# Mutating a nanobody against a DUF2141 domain-containing protein

Target, a DUF2141 domain-containing protein: MADIVSVKKLSDSTREAVFAFQYQYVDTGDESAVLKIDVSTLAPNANGEACTAVRIIEGWWVIKSMTVRILADADVDIILMNIGDDDIGYHDFSKFGGLPSTKSYGTNPTGDVKFTTAGAGAVGDSYQLVLRVIKEY

Starting nanobody, numbered sequentially along the chain: QVQLVESGGGLVQAGGSLRLSCAASGSISRFDDYGWYRQAPGKERELVAAIFRSARNAYYADSVKGRFTISRDNAKNTVYLQMNSLKPEDTAVYYCAAAREYEEDPYWGQGTQVTVSS

Backbone model:
Amino acid sequence: MADIVSVKKLSDSTREAVFAFQYQYVDTGDESAVLKIDVSTLAPNANGEACTAVRIIEGWWVIKSMTVRILADADVDIILMNIGDDDIGYHDFSKFGGLPSTKSYGTNPTGDVKFTTAGAGAVGDSYQLVLRVIKEY
Amino acid sequence: QVQLVESGGGLVQAGGSLRLSCAASGSISRFDDYGWYRQAPGKERELVAAIFRSARNAYYADSVKGRFTISRDNAKNTVYLQMNSLKPEDTAVYYCAAAREYEEDPYWGQGTQVTVSS
């Protein structure tokens, strides 16, 4: 059996997208730099230009007995957020324009978002996150 | 009642440096996020830099990235903006802003003038 993993694109407009992420430990354990948002799969803008990066502007999460590190993909991945053990949380970053773009830092950034976790190893270890992002073209 | 007070502005020659400070008055224990904005005459206020409670890296506008550094001291309820390699186009009134996630509006300072002469 494998761990239960889900990535759902809840909405994808010209300006914004919303994603829901789920993980439940079964027998495998922690994720290591696993692709979660592939910006190439997002809808283009009205001019047909592809989305090249995102900025996280709002997040909701419930995390049980593990930690989640949200990364921007680059030659060496860039940590956007660390979310701690046994956390039920919410943060609105939009008052100051959102987190830095997934292309703001690092060498050869792709614009994509990845997760790395720690501490997943027992039944009940899980995360659920919802992220709202601004699309960049 | 919370008040934000900026300091450290002034006149500086191009290529110089300034360090802005913004301190919260009162007994507030912490803000989640801070931003520095600037407004030049005849222009709209623009976000220059932001620092977030849960984020590893700060946001910077392209025009200041590599020259400006935002930092915070939570024990003093203070945010800083280190401005290096200043240019005449950095001339503006600089405002700090601070927010808590459960409050609808940020708090704003009254601003401090930065003037960069050529």

All structures and binding outcomes here are computed predictions, not measurements.

## Design 1: p.Gly35Asn

If I had to sum up the prediction for p.Gly35Asn in two words, they'd be much worse. In the starting nanobody, Gly35 of CDR1 just grazes the target's Phe96, a ring surrounded by binder residues. With Asn there, the complex cannot be modelled reliably. I suspect the ring needs the space that glycine leaves open.

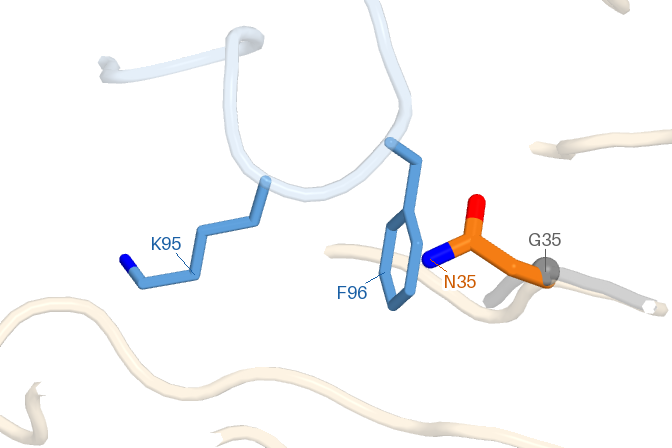
Close-up of p.Gly35Asn laid onto the earlier pose near target Lys95 and Phe96, with the old residue in gray, the new in orange and the target's in blue. Here and below, any dashes link polar atoms that lie close in one sampled model; only those that persist from model to model count as bonds in the text.

## Design 2: p.Gly35Trp/p.Ala98Phe

The p.Gly35Trp/p.Ala98Phe change seems to hurt predicted binding badly. Gly35 and CDR3's Ala98 are both small and only brush target Phe96, and with aromatics in their place no trustworthy pose emerges. Crowding is the likely cause, though I can't divide the blame between them.

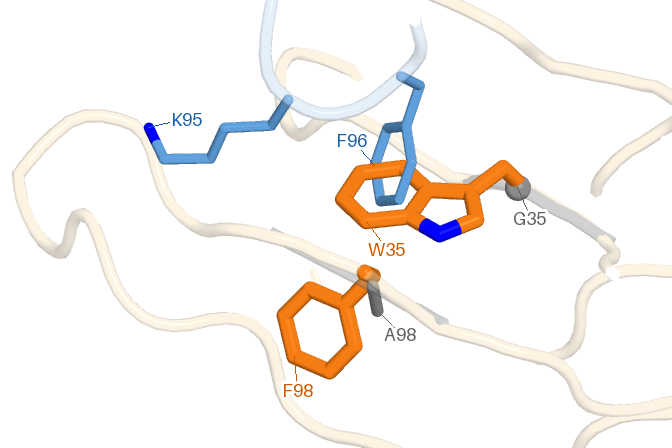
Close-up of p.Gly35Trp/p.Ala98Phe laid onto the earlier pose, with target Lys95 and Phe96.

## Design 3: p.Asp33Gly/p.Asn57Met

What the p.Asp33Gly/p.Asn57Met variant does to predicted binding, relative to the running best, is reduce it sharply. Asp33 in CDR1 hydrogen-bonds to target His91 and touches Phe96, while Asn57 in CDR2 lies against target Tyr105. Glycine removes the carboxylate, and methionine replaces a short polar group with a long greasy one. Either could matter, and the model is too uncertain to show the new contacts.

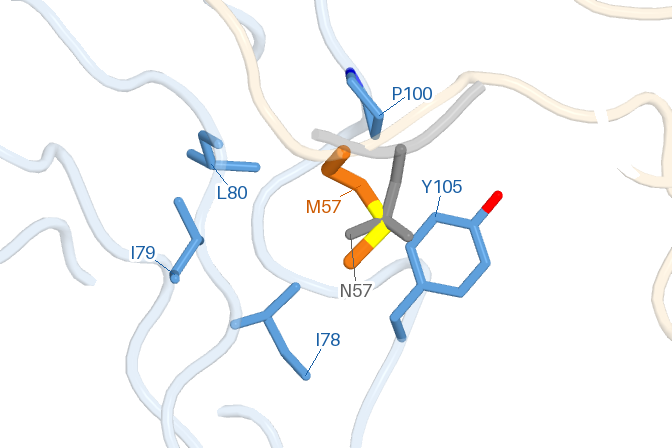
Close-up of p.Asn57Met with target Ile78, Ile79, Leu80, Pro100 and Tyr105.

## Design 4: p.Ser54Ile/p.Arg56Ser

With p.Ser54Ile/p.Arg56Ser, the binder may well bind the target more avidly, according to the prediction. In CDR2, Ser54 offers a hydrogen bond to target His91; Ile54 gives that up and nestles among Trp61, Met81, His91 and Phe93, a largely hydrophobic patch. Ser56 keeps the arginine's contact with target Ile79 and its backbone pairing with Leu80. The backbone of binder Arg100 also gains a hydrogen bond to target Lys95.

Burying the isoleucine is my preferred explanation, but the mutations are not tested separately. Both carry forward into the running best.

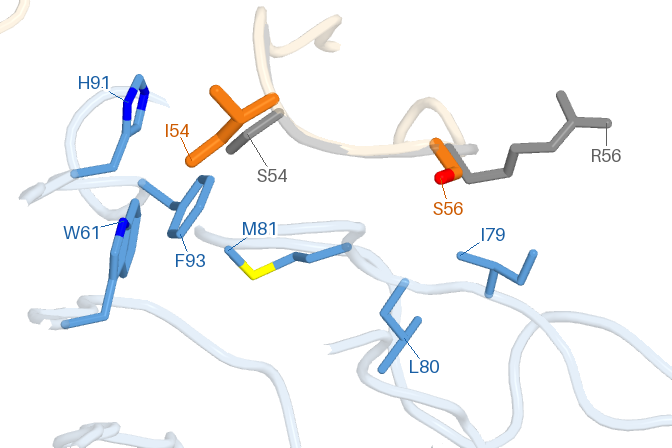
Close-up of p.Ser54Ile/p.Arg56Ser with target Trp61, Ile79, Leu80, Met81, His91 and Phe93.

## Design 5: p.Tyr34Val/p.Ala50Asn

In terms of predicted binding, p.Tyr34Val/p.Ala50Asn is a long step backward from the running best. Tyr34 in CDR1 and Ala50 in CDR2 each make glancing contact with target Phe96, and the variant yields no dependable complex. A larger, polar residue at 50 may intrude on the ring, or valine may support CDR1 less well than tyrosine.

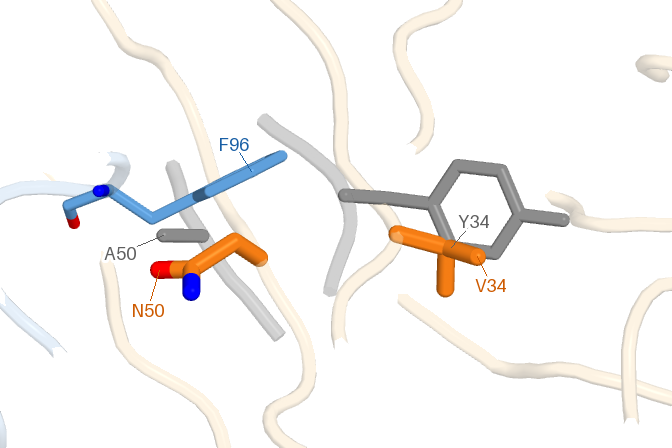
Close-up of p.Tyr34Val/p.Ala50Asn with target Phe96.

## Design 6: p.Ala58Thr

In a word, the prediction for p.Ala58Thr is worse. This CDR2 residue hydrogen-bonds to target Tyr105 through its backbone, and threonine does so just as alanine does. The contacts don't explain the loss.

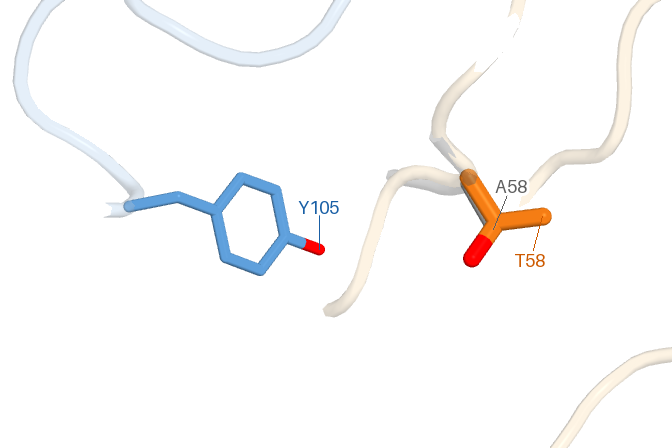
Close-up of p.Ala58Thr with target Tyr105.

## Design 7: p.Glu103Asp

The p.Glu103Asp change seems to do next to nothing to predicted binding. Residue 103 in CDR3 holds target Lys95 through its backbone, so a shorter acid can do the same job. Binder Ala99 gains contact with Lys95 while Arg100 loses its backbone bond to it, perhaps an even trade. The running best keeps Glu103.

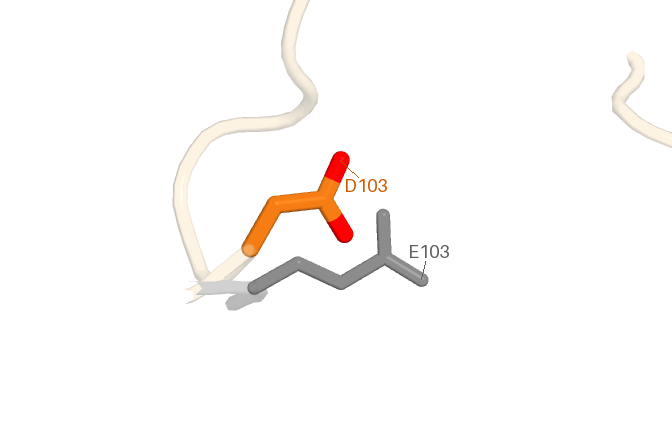
Close-up of p.Glu103Asp, with no target residue near enough to be drawn.

## Design 8: p.Ala55Val/p.Tyr59Trp

Relative to the running best, p.Ala55Val/p.Tyr59Trp greatly reduces predicted binding. In CDR2, Ala55 rests on target Leu99, whereas Val55 meets Met81 and Phe93 instead. Tyr59 touches target Arg55 and Pro100, but Trp59 keeps only the proline.

The neighbours suffer too: binder Ile54 loses target Met81, and Ser56 loses both Ile79 and its backbone pairing with Leu80. It looks as though the added bulk, from one mutation or both, pushes the loop out of position.

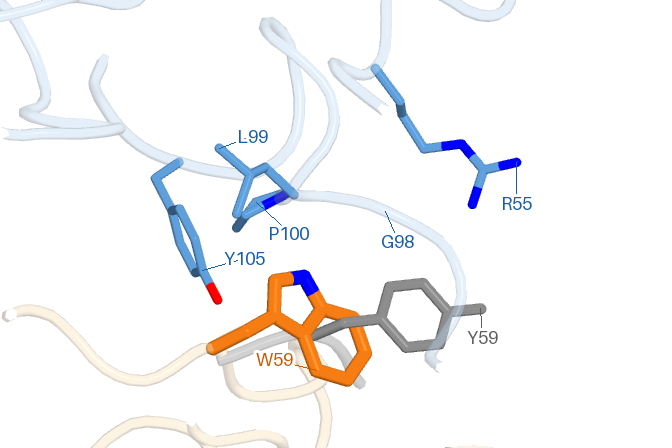
Close-up of p.Tyr59Trp with target Arg55, Gly98, Leu99, Pro100 and Tyr105.

## Design 9: p.Asp33Asn

With p.Asp33Asn, the binder is expected to bind the target less avidly. Asp33 hydrogen-bonds to and lies against target His91; Asn33 loses the histidine altogether and retains only Phe96. Binder Pro106 also slips off Phe96. Since the two side chains are almost the same size, I infer that His91 prefers the charged carboxylate, which would also fit the loss in design 3.

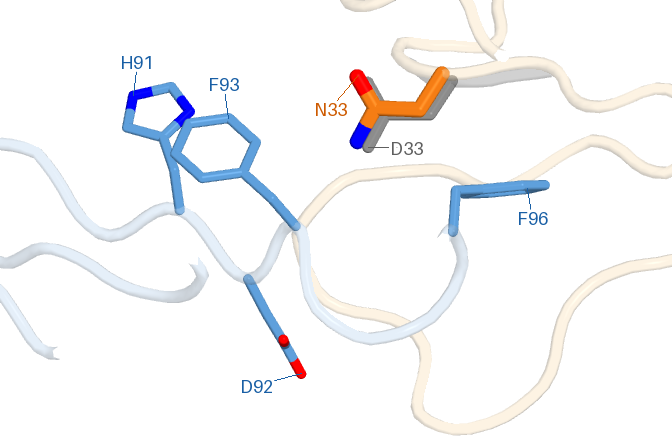
Close-up of p.Asp33Asn with target His91, Asp92, Phe93 and Phe96.

## Design 10: p.Ala50Met/p.Ile54Leu

For predicted binding, p.Ala50Met/p.Ile54Leu falls far behind the running best. Ala50 sits at the edge of target Phe96, Ile54 fills the patch around Trp61 and Met81, and the variant cannot be placed with any confidence. Leucine's different branching might fit poorly. Still, as in design 5, a larger residue at 50 accompanies the loss, so I suspect there is little room there.

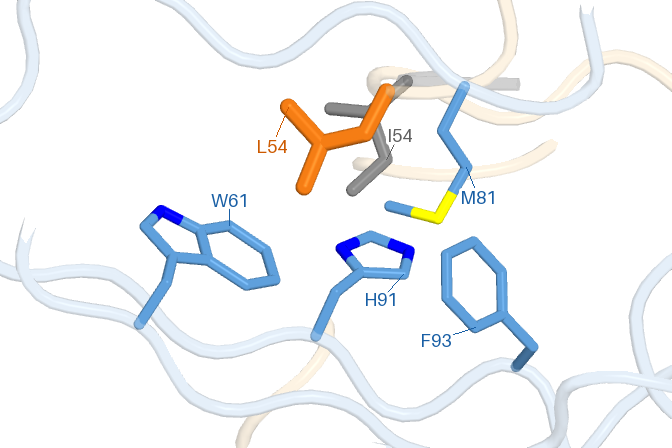
Close-up of p.Ile54Leu with target Trp61, Met81, His91 and Phe93.

## Design 11: p.Glu101Asn

My one-word summary of the prediction for p.Glu101Asn is better. Glu101 in CDR3 simply leans on target Tyr90. Asn101 keeps that contact, adds His91, and hydrogen-bonds to the backbone of Tyr90 and Asp92, while its own backbone bonds to Lys95.

An amide can donate as well as accept hydrogen bonds, which probably suits this exposed main chain. Removing a negative charge near target Asp92 may also help. Asn101 joins the running best.

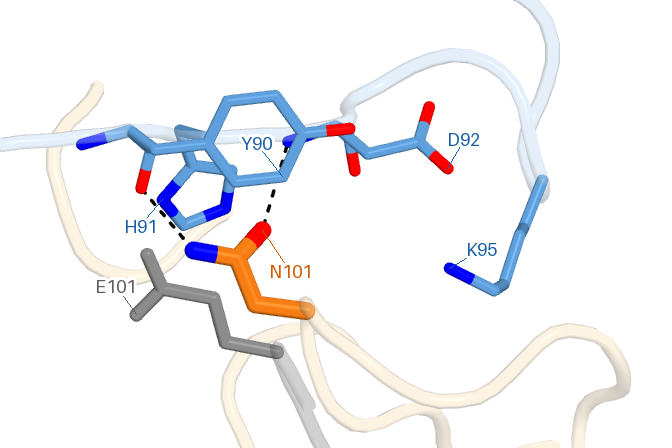
Close-up of p.Glu101Asn with target Tyr90, His91, Asp92 and Lys95.

## Design 12: p.Tyr34Met/p.Ala58Pro

The p.Tyr34Met/p.Ala58Pro change seems to leave predicted binding where it was. Met34 skims target Phe96 as the tyrosine does, and Pro58 keeps the backbone bond to target Tyr105, presumably through its carbonyl, since proline has no NH. Binder Ala99 and Pro106 lose touch with Phe96 at no evident net cost. Neither mutation is kept.

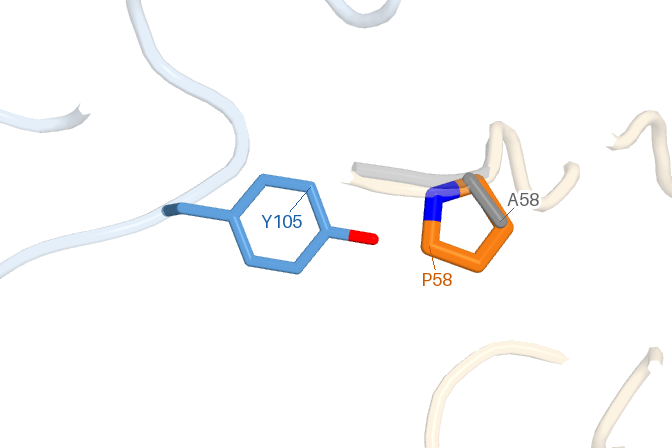
Close-up of p.Ala58Pro with target Tyr105.

## Design 13: p.Phe52Pro

What p.Phe52Pro does to predicted binding is cut it severely. Phe52 in CDR2 spreads across target Phe93, Phe96, Gly98 and Leu99, whereas proline reaches only Phe93. On the binder, Ala55 also loses target Leu99, Tyr59 loses Pro100 and Pro106 loses Phe96. The large ring appears to anchor this region, and proline may distort the backbone as well as leave a gap.

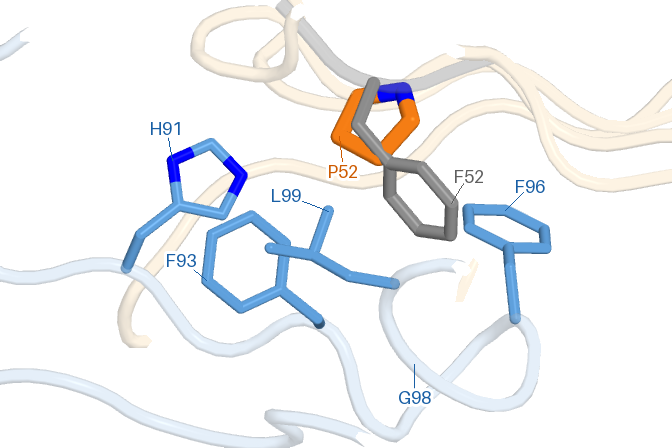
Close-up of p.Phe52Pro with target His91, Phe93, Phe96, Gly98 and Leu99.

## Design 14: p.Phe52Leu/p.Ser56Pro

With p.Phe52Leu/p.Ser56Pro, the modelled binder may well hold the target far less avidly. Leu52 retains target Phe93, Phe96 and Leu99 but misses Gly98. Pro56 stays against target Ile79 yet loses the backbone pairing with Leu80, as one might expect without an NH. Binder Arg53 and Ile54 come away from His91, and Ala55 from Leu99. A smaller anchor and a broken backbone pairing could each contribute.

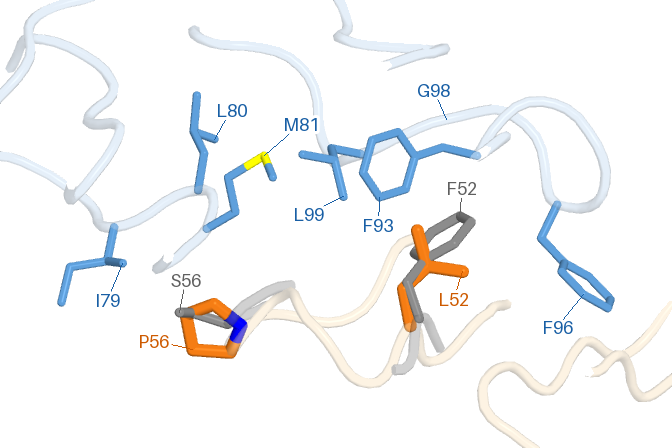
Close-up of p.Phe52Leu/p.Ser56Pro with target Ile79, Leu80, Met81, Phe93, Phe96, Gly98 and Leu99.

## Design 15: p.Arg100Val/p.Pro106Phe

In terms of predicted binding, p.Arg100Val/p.Pro106Phe is a step backward. In CDR3, residue 100 only grazes target Lys95, whether arginine or valine. Phe106 keeps the proline's contact with target Phe96 and adds Lys95, but binder Asn101 loses its backbone bond to that lysine. Either mutation might shift the loop enough to outweigh the added contact.

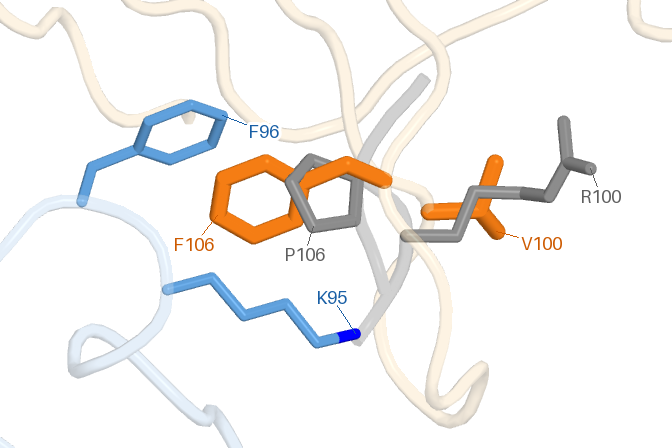
Close-up of p.Arg100Val/p.Pro106Phe with target Lys95 and Phe96.

## Design 16: p.Tyr34Trp/p.Ser56Gln

If I had to sum up the prediction for p.Tyr34Trp/p.Ser56Gln in a word, it'd be neutral. Trp34 remains at the fringe of target Phe96, although binder Pro106 loses that ring. Gln56 preserves the Ile79 contact and the Leu80 pairing with the target, as serine and arginine do, suggesting that the backbone matters most at 56. The running best is unchanged.

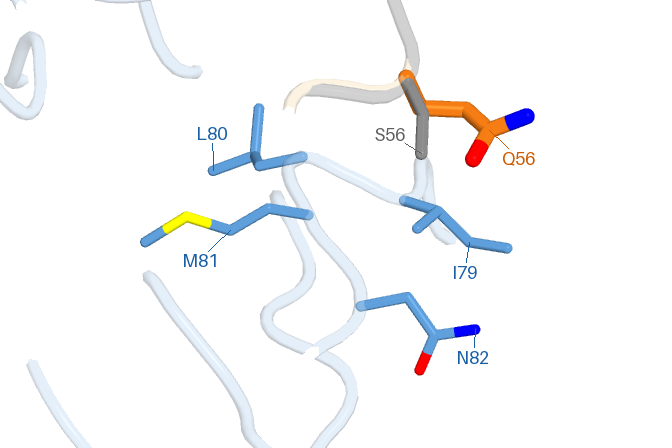
Close-up of p.Ser56Gln with target Ile79, Leu80, Met81 and Asn82.

## Design 17: p.Pro106Leu

The p.Pro106Leu change seems to make no real difference to predicted binding. Like the phenylalanine in design 15, leucine adds target Lys95 to the existing Phe96 contact. With that Phe96 contact also lost in otherwise neutral designs, I read 106 as peripheral. Proline stays.

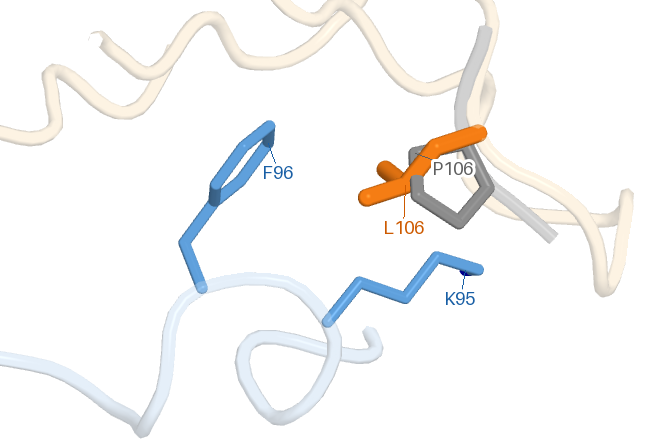
Close-up of p.Pro106Leu with target Lys95 and Phe96.

## Design 18: p.Phe52Trp/p.Asn57Thr

What the p.Phe52Trp/p.Asn57Thr variant does to predicted binding, relative to the running best, is improve it. Trp52 keeps target Phe93, Phe96, Gly98 and Leu99, extends to Pro100, and hydrogen-bonds to the Phe93 backbone, presumably through its indole NH. Thr57 does what Asn57 does in the running best, bonding to the target's Ile79 backbone and lying against Tyr105.

Binder Tyr60 gains a backbone bond to Tyr105, and Lys65 gains contact with that ring. In exchange, binder Tyr37 loses its bond to the Lys95 backbone, and Ala55 loses Leu99. The contacts point to tryptophan as the main contributor, though no design isolates it. Both mutations are kept.

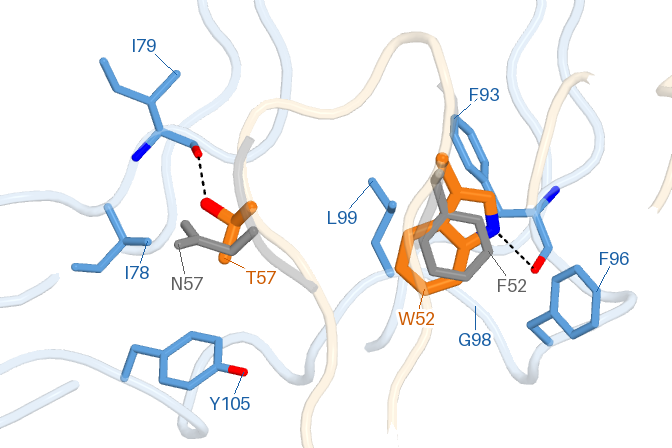
Close-up of p.Phe52Trp/p.Asn57Thr with target Ile78, Ile79, Phe93, Phe96, Gly98, Leu99 and Tyr105.

## The resulting nanobody

The best design overall carries p.Phe52Trp/p.Ser54Ile/p.Arg56Ser/p.Asn57Thr/p.Glu101Asn. It is predicted to bind far better than the starting nanobody, and its interface is modelled with confidence.

Its sequence: QVQLVESGGGLVQAGGSLRLSCAASGSISRFDDYGWYRQAPGKERELVAAIWRIASTAYYADSVKGRFTISRDNAKNTVYLQMNSLKPEDTAVYYCAAARNYEEDPYWGQGTQVTVSS

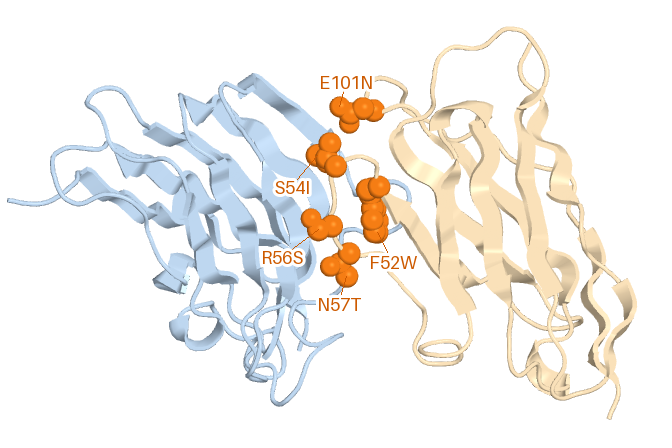
The whole final complex, with the target in pale blue, the binder in pale orange and the side chains that differ from the start as orange spheres.

## What this target wants from a binder

The predictions favor a close fit around target Phe96, supplied by binder Tyr37, Leu47, Trp52, Ala97 and Ala99. Gly35 seems to need to stay glycine, and alanine is the safer choice at 50 and 98, although those two are only tested in pairs.

In CDR2, they favor a large aromatic at 52 and isoleucine at 54 for the target's Trp61, Met81, His91 and Phe93 patch. Position 56 accepts varied side chains as long as its backbone pairs with target Leu80. A short polar residue suits 57, and Ala55, Ala58 and Tyr59 are sensible to retain.

The polar contacts they favor are Asp33 against target His91 and Asn101 against the target backbone at Tyr90 and Asp92. Positions 34, 103 and 106 tolerate some changes without a predicted gain. Avoid crowding Phe96, neutralizing Asp33, putting proline at 52 or 56, or enlarging 55 and 59 together.